The target is dTDP-L-rhamnose 4-epimerase from Actinomycetota.

Target sequence: MIALRYHNVYGPAMPRDTPYSGVAAIFRSALENGQPPRVFEDGGQMRDFVHVDDVAAANLAAVTADRVGFTALNVCSGQPISILAVATALCEARGSGTAPVITGGYRHGDVRHLVADPARAAELLGFRAAVTPRDGLREFAFAPLRD

Starting binder sequence: GDVEEEDDDFDDGFVFEVDVVRDDRRKKSVSIVFYYDDDDDPEDPDEFVFFILGHLYRKLSKDSEFKEEVQKFVKEFIDSFGSPDFDFEDFFDQ

Backbone model:
């Protein structure tokens, strides 16, 4: 059994309005409506964002692998970025002059940084993410989303 | 700042299994777990599942000998969520 743990997934056809829509889709939808992305806390929270095409490649590698027994693997870019950097990248890609707005607010007990180690997927499946967050977010700024 | 590599608490993810028979000798299961870092309401994962599995389906349609088996499972799994209007071929033929 291979268990794949996805980190913050984004990319074409991402649903706009589910509880599982990543913050990148929320920021992108705000920009489409002429609104600045609203960033909680100070925006310094670090997360790993992985492009959906890389997720599909990891899924394919897992279903075709000859591995037996239990294995749990992270599917991630290996390049953590801050939430503010995500919002900024989307604002810059759209070129509207809109800047992120840091709203503040802090949830007690929230993990400030949550990053993942991609090494096991590379060693056990030969999987490495091909899309960097910078390049992926630039494309995501105009990618079609699902309603 | 503090850094945590992985949260052992999976109460905010979802899992599905893909059973693949490669050659009648053994069967492999792949479980997909979405990890997120808070206690948000997880009761409607189906749109995210469609997003993930739809991209898998499209990638399988290009290059994989497991295409038919995995595509059948993906369609059956999505149908079990009660979303009969979702059309994989139309959605991902781009």
């Amino acid at each position: 059994m291979i268990a794949l743990r996805y980190h913050n997934v984004y990319g074409p056809a991402m649903p706009r309005d589910t509880p599982y829509s990543g913050v990148a889709a929320i920021f992108r939808s705000a920009l489409e409506n002429g609104q600045p992305p609203r960033v909680f806390e100070d925006g310094g929270q670090m997360r790993d964002f992985v492009h959906v095409d890389d997720v599909a490649a990891a899924n394919l590698a897992a279903v075709t692998a000859d591995r037996v027994g239990f294995t749990a693997l992270n599917v991630c870019s290996g390049q953590p970025i801050s939430i503010l950097a995500v919002a900024t990248a989307l604002c810059e890609a759209r070129g509207s002059g809109t800047a992120p707005v840091i709203t503040g607010g802090y949830r007690h007990g929230d993990v400030r940084h949550l990053v993942a180690d991609p090494a096991r997927a590379a060693e056990l499946l030969g999987f490495r993410a091909a899309v960097t967050p910078r390049d992926g977010l630039r494309e995501f700024a105009f990618a079609p989303l699902r309603d | 700042g503090d850094v945590e590599e992985e949260d052992d608490d999976f109460d905010d993810g979802f899992v599905f299994e893909v059973d693949v028979v490669r050659d009648d000798r053994r069967k492999k299961s792949v479980s997909i777990v979405f990890y997120y870092d808070d206690d948000d309401d997880p009761e409607d994962p189906d749109e995210f599942v469609f997003f993930i599995l739809g991209h898998l389906y499209r990638k399988l349609s290009k290059d994989s000998e497991f295409k038919e088996e995995v595509q059948k499972f993906v369609k059956e799994f999505i149908d079990s969520f009660g979303s009969p209007d979702f059309d994989f071929e139309d959605f991902f033929d781009q």

All structures and binding effects described here come from computation rather than measurement.

## Mutant 1

What does D44Q+F51W do to the starting binder, our first parent?

Result: Predicted binding is about the same, so the parent stays. In the binder's first helix, F51 lies against target V52 and the target loop spanning V9 to P15. Tryptophan covers the same patch and adds hydrogen bonds to the backbone of target P12 and A13, without a net benefit here. Binder loop position 44 has no lasting contact either way.

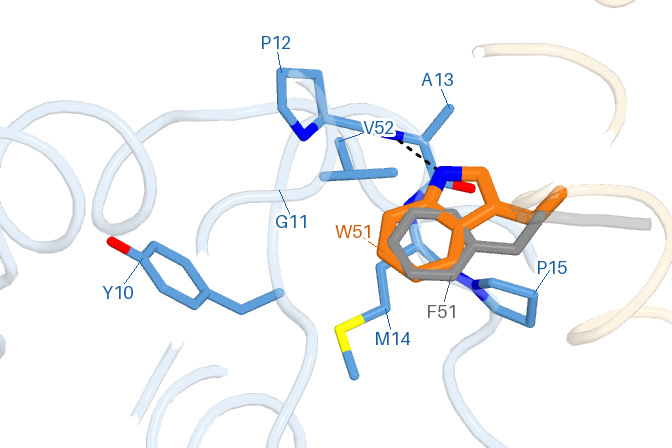
F51W beside target Y10 to P15 and V52, with the old side chain gray, the new one orange and target residues blue. Dashes in these pictures mark polar contacts in a single prediction; the text goes by what most predictions agree on, which may be fewer bonds.

## Mutant 2

How does V33T+S64L compare with the parent?

Result: The pair is expected neither to help nor to hurt, and is dropped. V33, in the binder's second strand, makes backbone hydrogen bonds with target L4 and Y6, which T33 does not maintain here. Binder loop position 64 also loses its faint touch on target L60 and T64. The contacts do not explain why these losses cost so little.

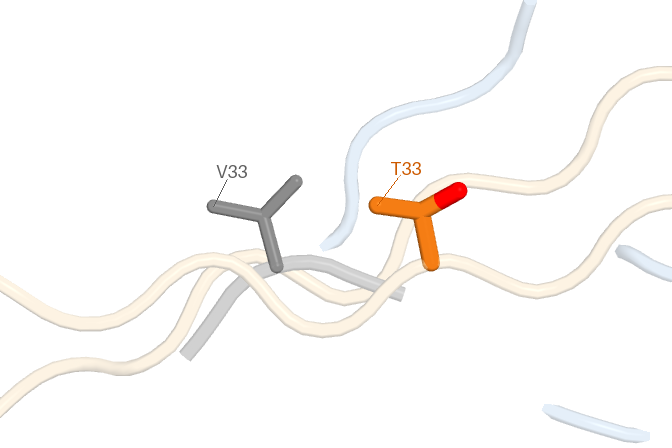
V33T, with the old binder laid onto the new pose and no target residue near enough to draw.

## Mutant 3

What happens with R22Q+D44W?

Result: This is an equally good predicted binder, and the parent remains. In the binder's first strand, glutamine gives up arginine's salt bridge to target D66 and its hydrogen bond to the backbone of target T64. Binder W44 only grazes target Y20. The arginine's polar links appear dispensable.

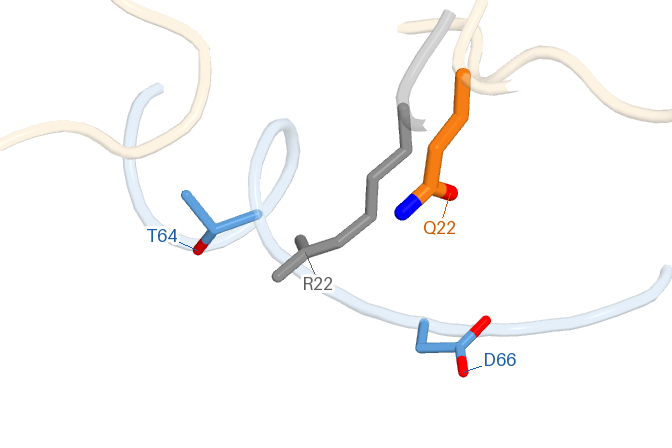
R22Q beside target T64 and D66.

## Mutant 4

Does D2Q+E6M change predicted binding?

Result: Hardly at all, and neither mutation is kept. Binder loop residue E6 forms a salt bridge with target R5, whereas uncharged methionine merely brushes target L114 and V115. Binder Q2 lightly touches target H113. This salt bridge also seems to contribute little.

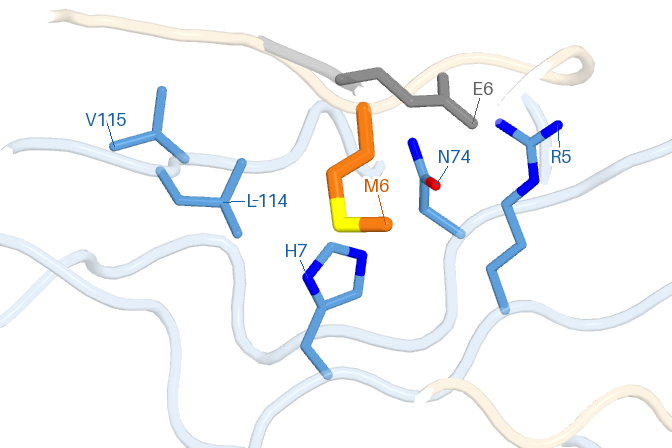
E6M with target R5, H7, N74, L114 and V115.

## Mutant 5

What is the effect of E5Q+L60P?

Result: The mutant is predicted to bind far more weakly and is discarded. In the parent, binder E5 has no stable contact and binder L60 only skims target L60, yet the mutant cannot be placed reliably on the target. Proline lacks the backbone NH that a helix needs, so it may disrupt the binder's first helix, although the mutations are not tested separately.

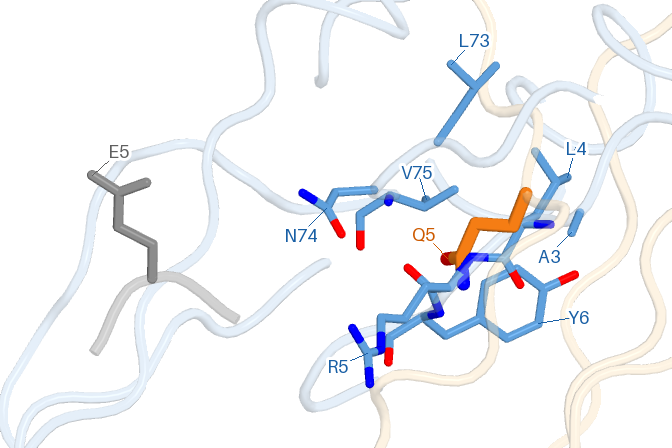
E5Q laid onto the parent's pose, near target A3 to Y6 and L73 to V75.

## Mutant 6

How does E4R+F10M+F48N+F51K fare?

Result: It is a much poorer predicted binder, with no dependable placement, so the parent stands. Binder loop positions 4 and 10 have no regular contacts to lose. In the helix, however, F48 rests on target V9 and Y20, and F51 covers the largely nonpolar patch around target M14. Replacing both rings with polar side chains, one of them charged, plausibly undoes that packing.

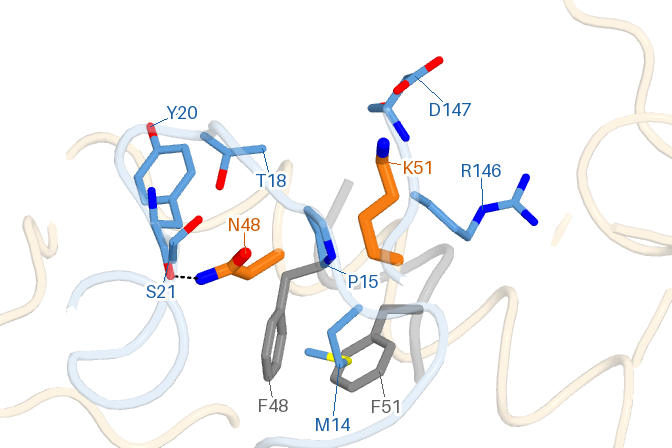
F48N+F51K with target M14, P15, T18, Y20 and R146.

## Mutant 7

What follows from F51L+L60Y?

Result: Predicted binding holds level, and the pair is not adopted. The binder shifts, with the smaller L51 reaching only target P15 and R146. Further along its helix, Y60 settles against target A56, A57 and L60, while binder F48 and I52 pick up target M14. This new packing may offset what position 51 loses.

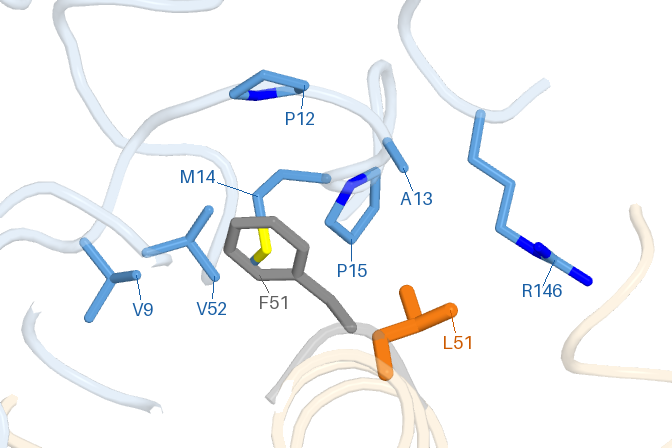
F51L with target V9, P12 to P15, V52 and R146.

## Mutant 8

What does F48Y+F51E do?

Result: These mutations are expected to hurt greatly and are left behind. No convincing complex emerges. Tyrosine retains a ring at binder position 48, but glutamate brings a charge to the nonpolar patch that F51 covers. The cost of burying that charge is a likely cause, though the added hydroxyl could also matter.

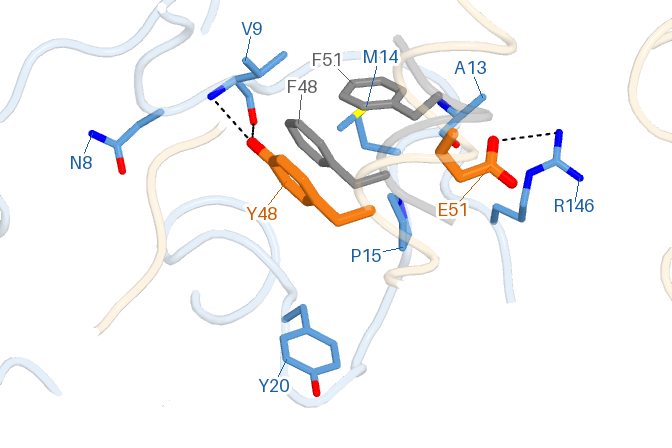
F48Y+F51E with target V9, A13 to P15, Y20 and R146.

## Mutant 9

How does Y35P+P42I+D44I+F51V compare?

Result: Predicted binding is far weaker, the binder's position is uncertain, and the parent is retained. Binder Y35 normally lies against target R5, and binder P42 against target Y20. Proline at 35 could distort the second strand, while valine may be too short to fill the space left by F51. The loss cannot be assigned to any one mutation.

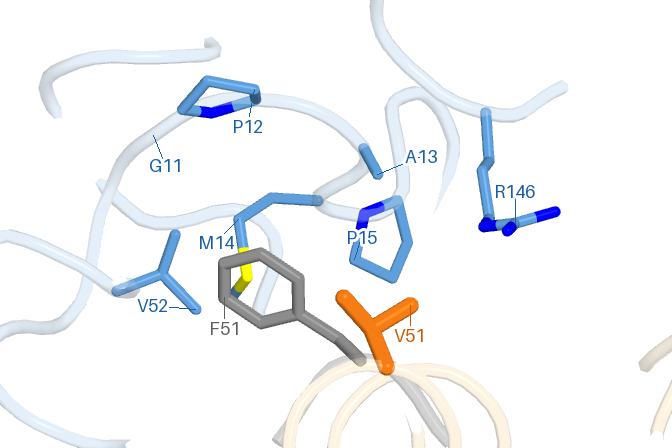
F51V with target G11 to P15, V52 and R146.

## Mutant 10

What happens with E47R+F48H?

Result: This is a far poorer predicted binder, lacking a reliable pose, and it is dropped. Binder helix residue E47 touches target P15 and T18 and pairs with target R146. That salt bridge disappears harmlessly in mutants 3 and 7, so its loss alone is an unlikely explanation. Arginine may instead repel target R146, and histidine may replace F48's packing poorly.

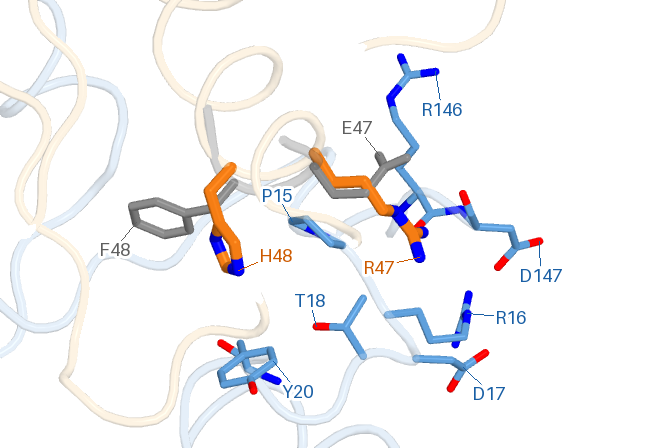
E47R+F48H with target P15 to T18, Y20, R146 and D147.

## Mutant 11

What is the effect of D7E+R26N?

Result: The mutant is predicted to bind about as tightly as the parent, which stays. Binder loop position 7 remains without a stable partner, and strand position 26 loses its slight contact with target D66. The binder shifts and its S29 stops pairing with the backbone of target I2, suggesting some tolerance at this end of the second strand.

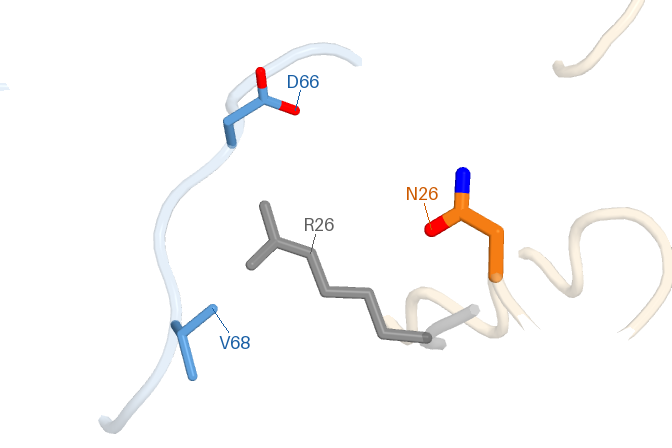
R26N beside target D66 and V68.

## Mutant 12

How does V3E+K28G+D37P+P42E fare?

Result: No real change in binding is expected, and none is carried forward. Glycine removes binder K28's hydrogen bonds to the backbone of target A62, V63 and A65. In the binder's loops, P37 takes over from P42 against target Y20, and position 3 stays unengaged. The pose shifts, bringing binder V15, F16 and D19 onto target R5, Y6 and M1, respectively, which may compensate.

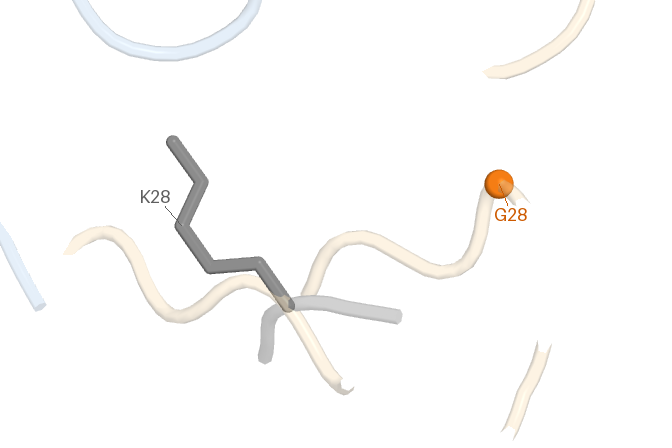
K28G, with the old binder laid onto the new pose and no target residue within drawing range.

## Mutant 13

Does D2N+D7E+V18T+P45A alter predicted binding?

Result: It stays much the same, so the parent is unchanged. Alanine at binder helix position 45 meets target Y20 as proline does, so the ring seems unnecessary. The other mutations are peripheral: binder E7 grazes target R5, position 18 loses a faint contact with target V63, and N2 finds no lasting partner.

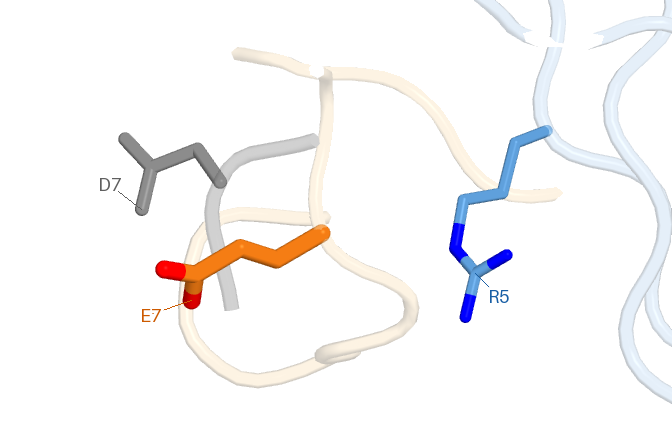
D7E beside target R5.

## Mutant 14

What does D44Q+F48Q+F51W+L56V do?

Result: This mutant is predicted to bind more tightly and becomes the parent. Binder Q48 lies against target P15 and Y20 and hydrogen-bonds to the latter's backbone, which a phenylalanine side chain cannot do. Binder W51 preserves the broad packing of F51 and adds a hydrogen bond to the backbone of target P12. The shorter V56 keeps target N59 but loses target L60, while Q44 makes no stable contact.

Since D44Q+F51W is neutral in mutant 1, the gain probably involves F48Q or L56V, perhaps in cooperation with the tryptophan.

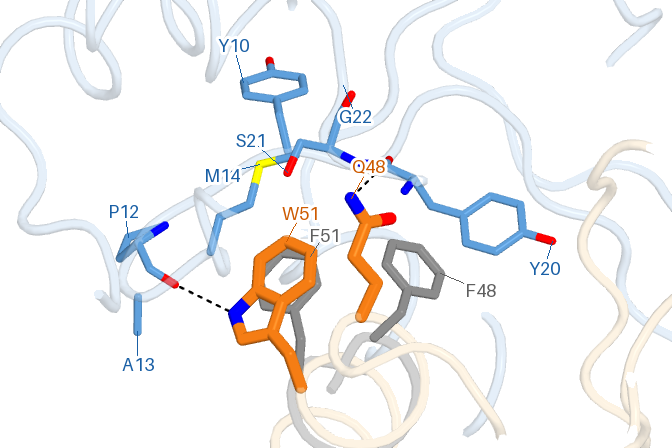
F48Q+F51W with target Y10, P12 to M14 and Y20 to G22.

## Mutant 15

How does D2E+Q48L+W51F+V56Q compare with this parent?

Result: It is a much poorer predicted binder, with no trustworthy pose, and is set aside. L48 and F51 cannot make the side-chain hydrogen bonds that link the parent's helix to the backbone of target Y20 and P12. The starting binder manages without those bonds, however, so leucine's shape or the polar Q56 facing the target helix may also contribute. Binder position 2 has no regular contact to lose.

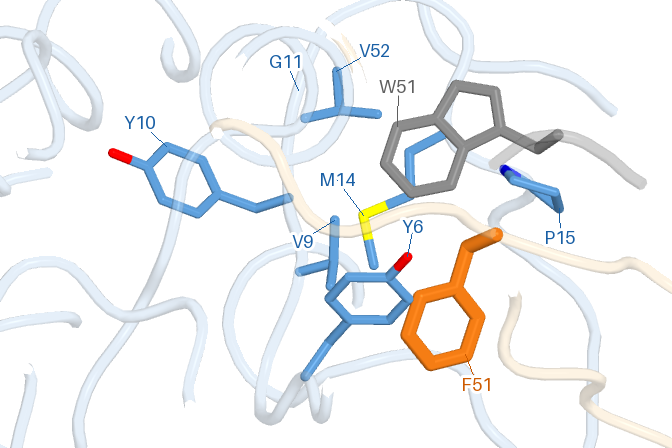
W51F laid onto the parent's pose, with target Y6, V9 to G11, M14, P15 and V52.

## Mutant 16

What happens with I32N+V33T?

Result: The pair is expected to help, and both mutations join the parent. In the binder's second strand, I32 simply rests against target Y6. Asparagine keeps that contact and hydrogen-bonds to target Y6 and N59. Backbone pairing also extends, with binder T33 bonding to target Y6 as well as L4, and binder Y35 joining target Y6.

V33T brings no gain alongside S64L in mutant 2, which points toward the asparagine's amide, although that comparison uses a different parent.

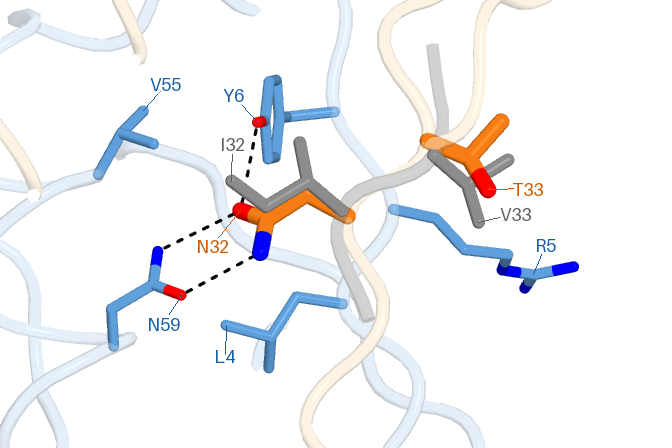
I32N+V33T with target L4, R5, Y6, V55 and N59.

## Mutant 17

What is the effect of F10G+G54L?

Result: The mutant is a better predicted binder and takes over as parent. Neither binder position contacts the target consistently, before or after, so direct contacts do not explain the gain. Leucine favors a helix more than glycine does and might steady the first helix. Elsewhere, binder V20 gains target V63 and binder E47 regains its salt bridge to target R146, while binder S29 loses its pairing with target I2.

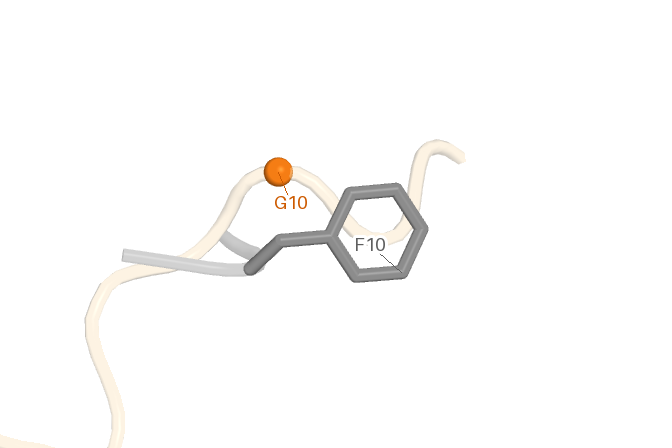
F10G, with no target residue close enough to draw.

## Mutant 18

How does S61E+F91H fare?

Result: It is predicted to bind far more weakly, so the parent stays. In the binder's third helix, F91 only brushes target A13, whereas histidine hydrogen-bonds to target R146. The pose shifts, and binder E47 loses its salt bridge to that arginine while binder H55 loses its packing against target P12. Binder position 61 has no lasting contact in either form. The rearrangement may outweigh the new bond, but neither mutation can be singled out.

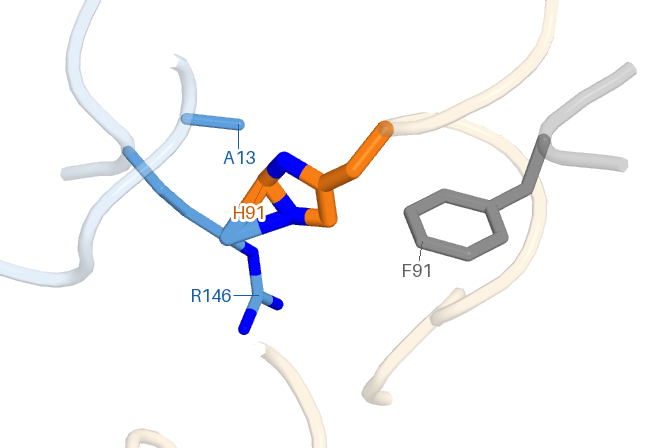
F91H beside target A13 and R146, with the old binder laid onto the new pose.

## The resulting design

The best design is mutant 17, a far better predicted binder than the start. It carries F10G+I32N+V33T+D44Q+F48Q+F51W+G54L+L56V.

Final binder sequence: GDVEEEDDDGDDGFVFEVDVVRDDRRKKSVSNTFYYDDDDDPEQPDEQVFWILLHVYRKLSKDSEFKEEVQKFVKEFIDSFGSPDFDFEDFFDQ

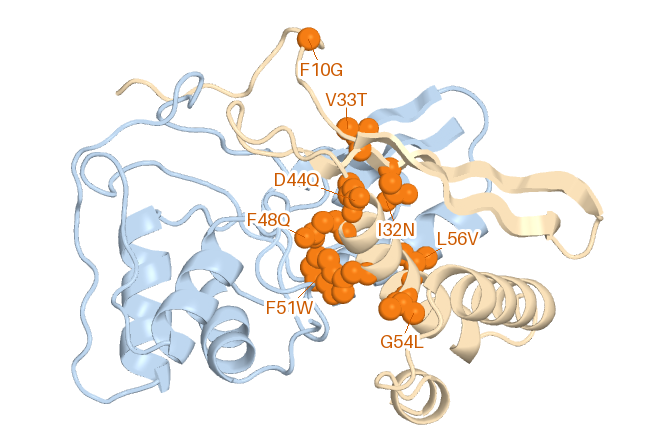
The whole final complex, with the target pale blue, the binder pale orange and side chains that differ from the start shown as orange spheres.

## What this target wants

The predictions favor a binder that engages the target with both a strand and a helix. Along the strand, binder S31, T33 and Y35 pair with the backbone of target I2, L4 and Y6. A small nonpolar side chain at 30 fits against target L4, A62 and V63, and a short amide at 32 can hydrogen-bond to target Y6 and N59.

On the helix, they favor a large aromatic residue at 51 to cover target V52 and the V9 to P15 loop. Glutamine at 48 suits the combination with W51, packing against target P15 and Y20 and, in the final model, hydrogen-bonding to target T18. A compact nonpolar residue at 56 meets target A56 and N59. Complementary charges flank this core, with binder E47 facing target R146 and binder K59 facing target D53.

Binder positions 2, 6, 7, 22, 28 and 44 appear tolerant. The changes to avoid are inferred from combined mutations: a charged or small side chain at 51, a positive charge at 47, proline at 35 or 60, and the sets S61E+F91H and D2E+Q48L+W51F+V56Q. The predictions favor new hydrogen bonds where the strand pairing and helix packing around them are preserved.